Student: The target is listed as an N-methyl-D-aspartate receptor NMDAR2C subunit from Verrucomicrobiota: MDWYVRLSAAYSETHRYYHNQQHIFECLAEFASARCLARQPGIVDLALWFHDAVYDPRSSDNEERSAELAQRSCADAGLSQDAARTVAQLVMATKTHECTGDLDAAMMVDVDLSILGRDVDRFCEYERQIRQEYAWVPDPIFASKRAEILNRFLSRPRLFTTDWFFRKYELQARQNLELSIQNLTSSLA

The starting binder is a nanobody: QVKLQQSGGGLVQPGGSLRLSCAASESISKIDALGWYRQAPGNQRELVATILSSGKIYYADSVKGRFTISRDNAKNTVYLQMNNLEPGDTAVYYCNLLKTRGFVISPGYWGQGTQVTVSS

What is the site like?

Tutor: It is largely helical. One target helix presents nonpolar I141, I149 and F153 among charged K145, E148 and R152, with the loop from P57 to S60 nearby. The starting nanobody has no reliable placement. All structures, and all verdicts on binding, are computed rather than measured.

Student: Is the P107I variant, in CDR3, worse at binding than the start?

Tutor: Yes, it is predicted to be worse. Isoleucine frees a backbone that proline constrains, but neither design docks convincingly, so contacts cannot explain the loss. The start remains the reference, the best design so far, on which each step builds.

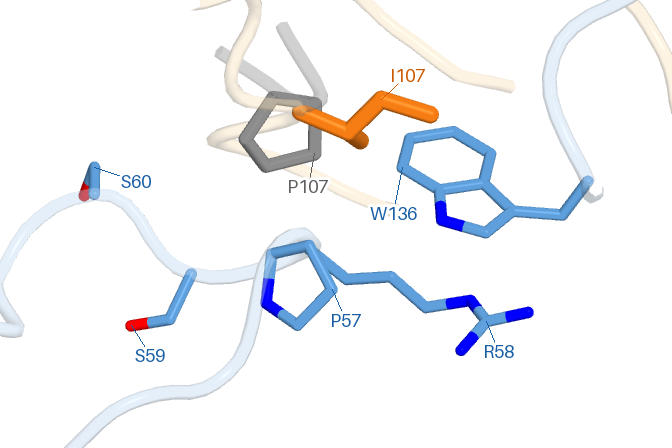
P107I near target P57 to S60 and W136, with the old side chain gray, the new one orange and target residues blue. Here and below, any dashes link polar atoms that lie close in one sampled model; the text counts only contacts that most of the models share.

Student: Is T100L/G102D/V104A, also in CDR3, likely to gain or lose affinity?

Tutor: Likely to lose it. This removes a hydroxyl, adds a negative charge and shrinks a nonpolar side chain. With the placement still uncertain, the cause is unclear.

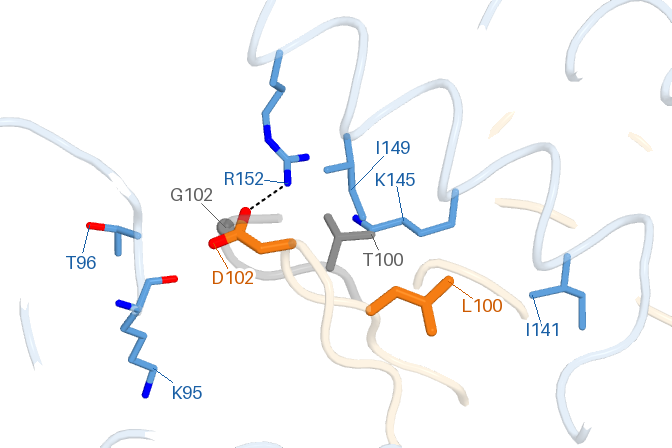
T100L/G102D near target K95, T96, K145, I149 and R152.

Student: Suppose V104R is introduced. What happens to binding?

Tutor: It likely improves greatly, and this becomes the reference. The nanobody now has a defined position, with R104 hydrogen-bonding to the backbone of target D56 and S59. Arginine's reach and hydrogen-bond donors, which valine lacks, may anchor CDR3 to that loop.

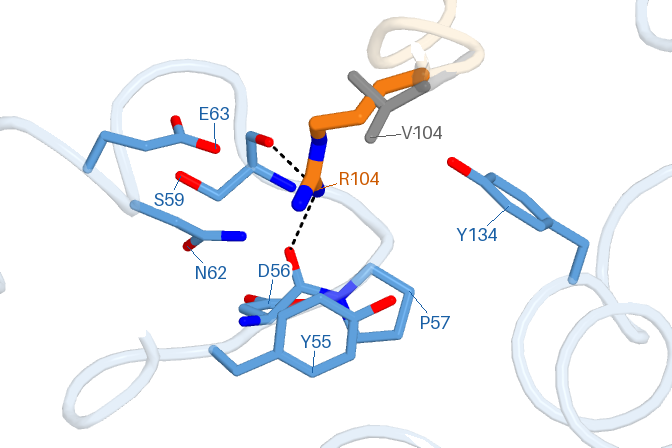
V104R near target D56, S59 and E63.

Student: Does D32Q/T100W/F103M bind worse than this reference?

Tutor: Yes, far worse in the prediction, and the defined placement disappears. In the reference, D32 in CDR1 grazes target K145, T100 rests on target K145 and I149 and hydrogen-bonds to R152, and F103 nestles among target L116, I149, L150 and F153. Tryptophan may crowd the helix, or methionine may replace the ring poorly, but no change is isolated.

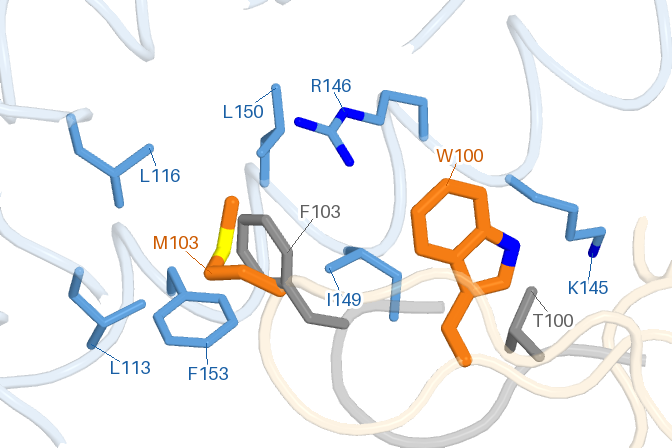
T100W/F103M near target L116, K145, I149 and F153.

Student: Should A33S/P107G gain or lose affinity?

Tutor: It likely loses. In CDR1, position 33 still brushes target K145 but leaves I141. P107 lies against target R58, S59 and S60, whereas glycine makes a backbone hydrogen bond to S59. Other contacts come and go, and the lost proline packing or rigidity may outweigh the gains.

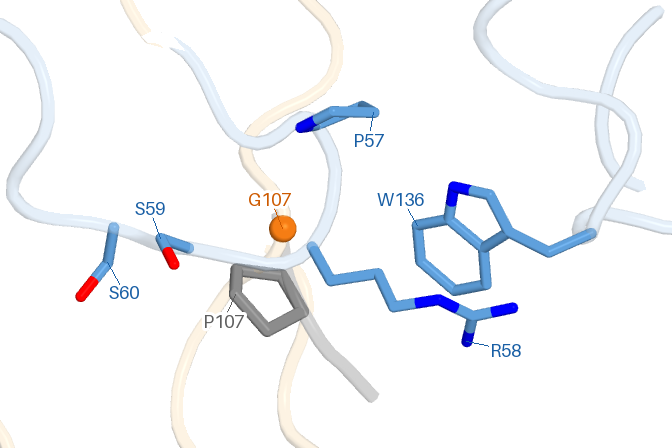
P107G near target R58, S59 and S60.

Student: What would S54Y/F103Y/G108D do?

Tutor: Binding would likely improve, and all three carry forward. S54 in CDR2 and G108 in CDR3 have no lasting contacts. Now Y54 leans on and hydrogen-bonds to target E148, while D108 forms a salt bridge with target R58 and touches W136. Y103 keeps target I149 and F153, exchanging L116 and L150 for the more polar H97 and R152. Any of these could contribute.

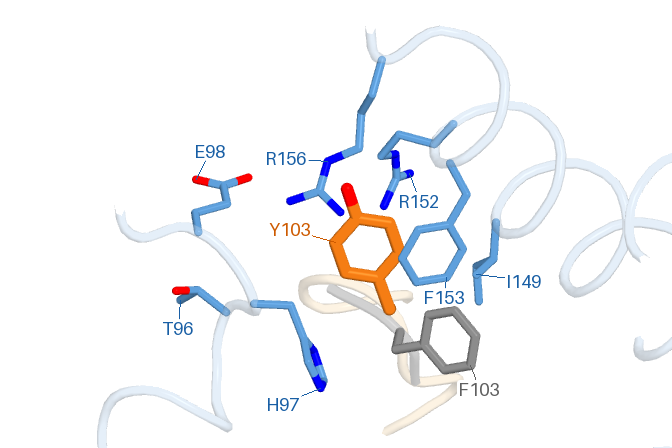
F103Y near target H97, I149, R152 and F153.

Student: Is Y54F/L98V worse than the new reference?

Tutor: Yes, it is predicted to be. Without the hydroxyl, position 54 loses its hydrogen bond to target E148 and most of its packing. In CDR3, the shorter V98 keeps target K145 but trades W136 and V137 for I141. Either loss could matter, despite a new salt bridge from binder D32 to target K145.

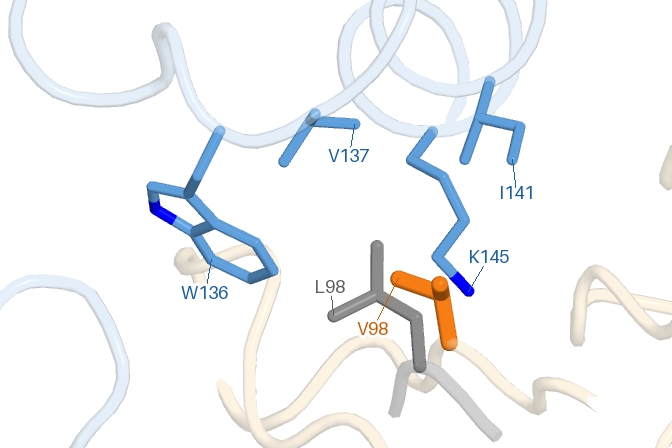
L98V near target W136, V137, I141 and K145.

Student: Would D32I/G102N gain or lose affinity?

Tutor: Likely neither, so the reference stays. I32 sits more firmly against target K145, while N102 meets target K95 and T96 in place of glycine's backbone bond to R152. Binder I31 and L98 each lose a contact with target K145, so gains and losses may cancel.

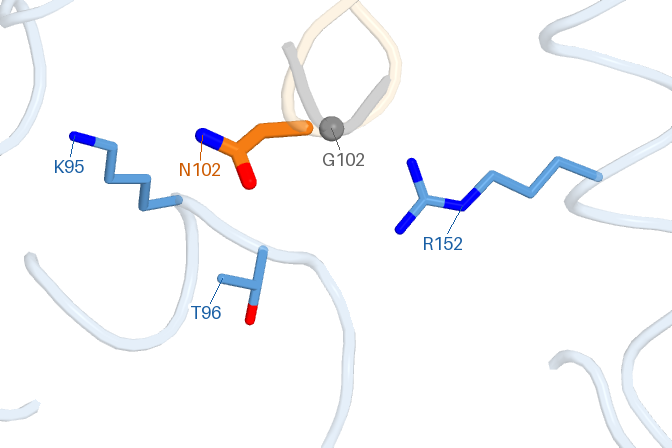
G102N near target K95, T96 and R152.

Student: Suppose K99W goes into CDR3. What happens?

Tutor: Binding probably weakens sharply, and no dependable placement remains. K99 only skims target K145, so its contacts explain little. The bulky ring may disturb the shape of CDR3.

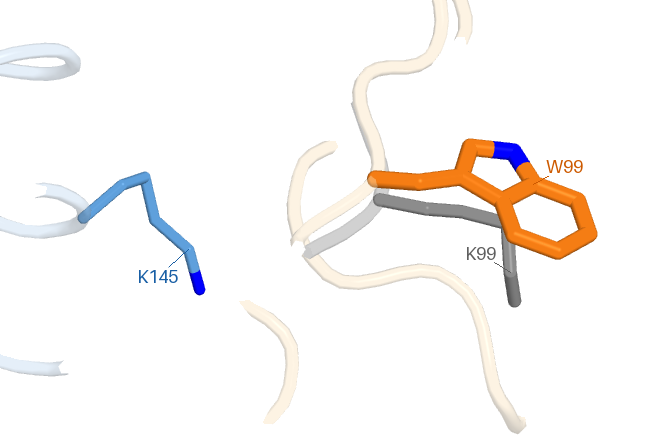
K99W near target K145.

Student: Is I31L/A33S, in CDR1, worse than the reference?

Tutor: No, it is predicted to be better, and both changes are kept. Position 31 retains its backbone bond to target K145 and its packing against E148, and position 33 still lightly touches target I141 and K145. These contacts do not explain the gain.

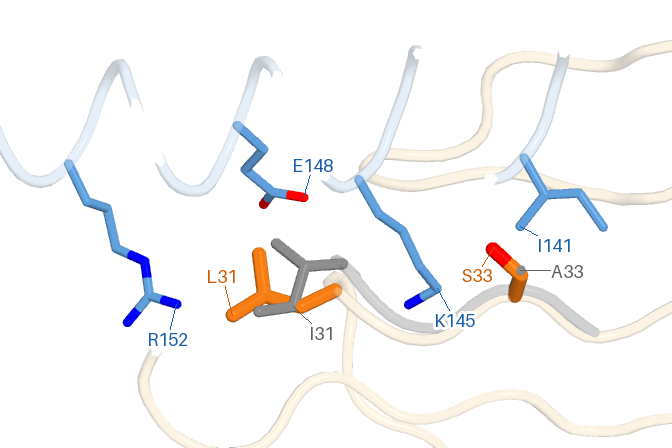
I31L/A33S near target I141, K145 and E148.

Student: Is L34M/S106G likely to gain or lose affinity?

Tutor: Likely to gain, making it the reference. Position 34 in CDR1 has no consistent contact either way. In CDR3, G106 gives up serine's contacts with target R58 and S59 and just grazes P57, but binder R101 and P107 gain contacts with target S59. Glycine may let the loop settle differently, though M34 could also help indirectly.

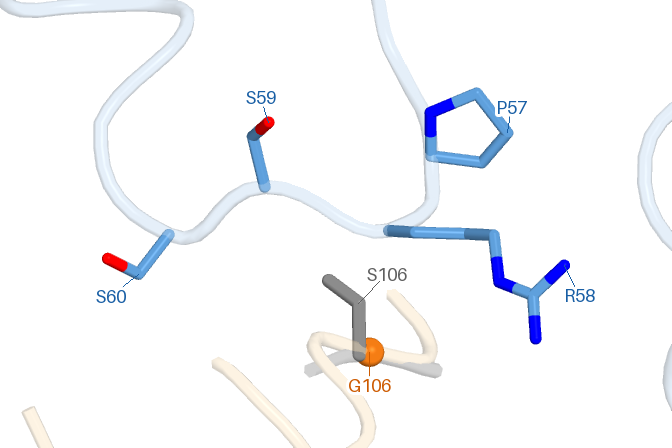
S106G near target P57, R58 and S59.

Student: What happens with L52H/R104H?

Tutor: Binding probably weakens. In CDR2, H52 meets target I141 and S144 as leucine does. R104, however, now forms salt bridges with target D52 and E63 in the reference, and the shorter, mostly neutral histidine loses both. That seems the likelier cause, although the changes come together.

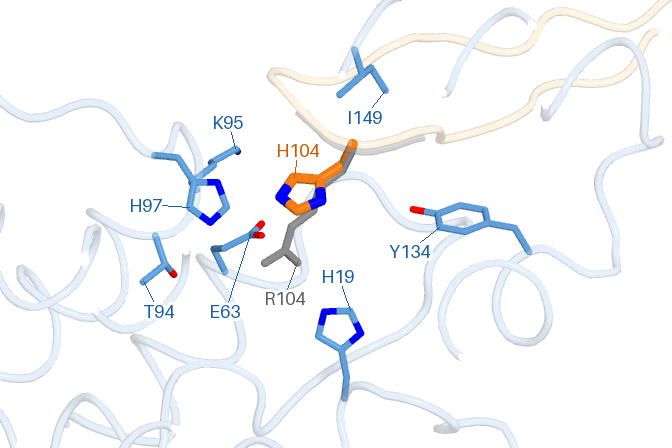
R104H near target E63, T94, K95 and H97.

Student: Does L98Y/P107D bind worse than the reference?

Tutor: Yes, it is computed to be far worse, with no trustworthy placement. Tyrosine may be too large where L98 fits against target W136, V137 and K145, and aspartate removes the proline ring lying on target S59 and S60. Either could be responsible.

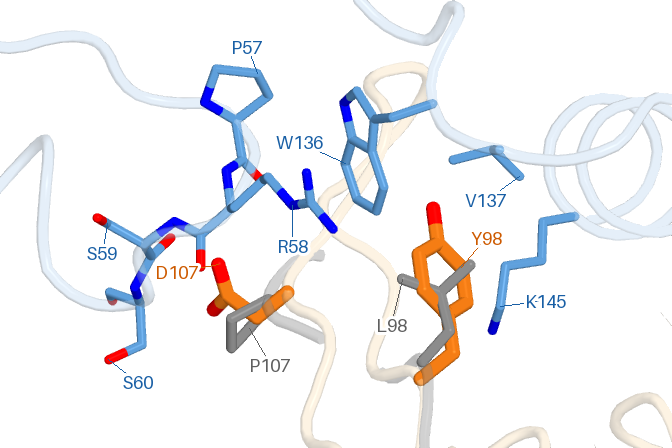
L98Y/P107D laid onto the earlier design's pose, near target S59, S60, W136, V137 and K145.

Student: Should S53T, in CDR2, gain or lose affinity?

Tutor: Affinity probably holds, and the reference stays. Serine's faint contacts become hydrogen bonds to target S144 and packing against E148, while binder Y103 loses target H97. Added hydrogen bonds need not bring a net gain.

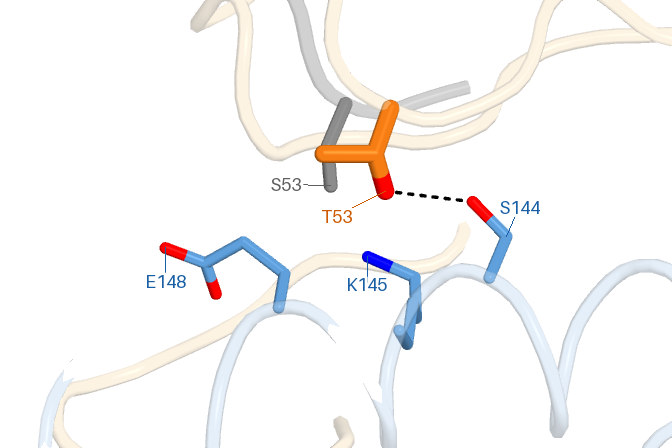
S53T near target S144, K145 and E148.

Student: Suppose L31W/P107S is introduced. What follows?

Tutor: Binding would probably weaken greatly. W31 keeps the backbone bond to target K145 but loses E148, and S107 swaps packing on target S59 and S60 for a hydrogen bond to the backbone of target R58. Binder L98 also loses target V137 and K145, suggesting that the disturbance spreads.

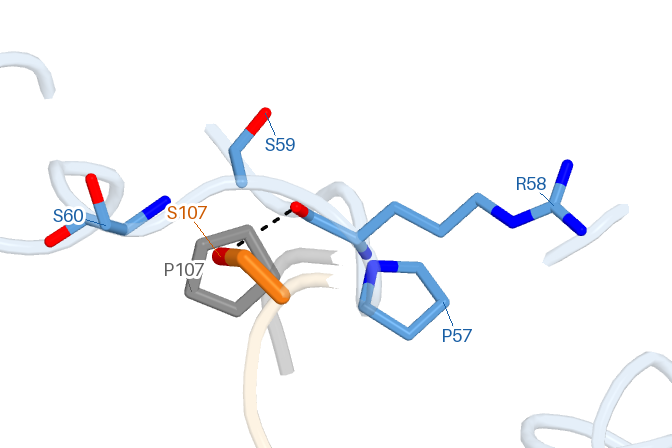
P107S near target R58, S59 and S60.

Student: Is L98V/Y103Q/G106P worse than the reference?

Tutor: Yes, predicted binding is far worse, and the placement becomes uncertain. Valine shortens the side chain reaching target W136 and V137, glutamine removes the ring against target I149 and F153, and proline stiffens the loop near target P57. Their effects cannot be separated.

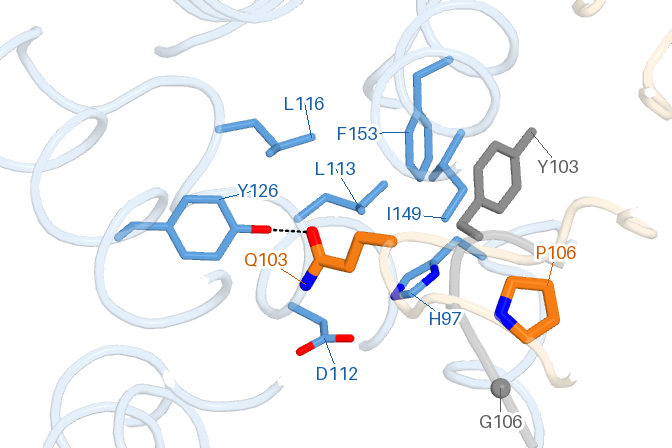
Y103Q/G106P with target H97, I149 and F153.

Student: Which design is best overall?

Tutor: The one carrying I31L/A33S/L34M/S54Y/F103Y/V104R/S106G/G108D. It is predicted to bind far better than the start, with a confidently modelled interface: QVKLQQSGGGLVQPGGSLRLSCAASESISKLDSMGWYRQAPGNQRELVATILSYGKIYYADSVKGRFTISRDNAKNTVYLQMNNLEPGDTAVYYCNLLKTRGYRIGPDYWGQGTQVTVSS

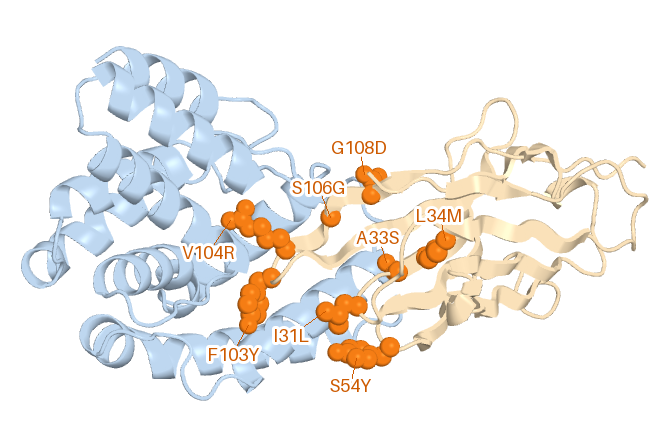
The final complex, with the target pale blue, the binder pale orange and side chains that differ from the start as orange spheres.

Student: What does this target want from a binder?

Tutor: The predictions most clearly favor arginine at binder position 104, reaching target D52 and E63. Around it, they favor a CDR3 that pairs charges, R101 with target E63 and D108 with target R58, and supplies fitted packing: leucine at 98, an aromatic ring at 103 and proline at 107. Binder T100 and I105 also lie against the target helix, as do L31, L52 and Y54, while framework Y37 and L47 cover target P138.

They disfavor tryptophan at binder position 99, and variants with bulky rings at 31, 98 or 100 fare badly too. Every variant replacing L98 or P107 is predicted to bind worse, though most of that evidence comes from combined changes.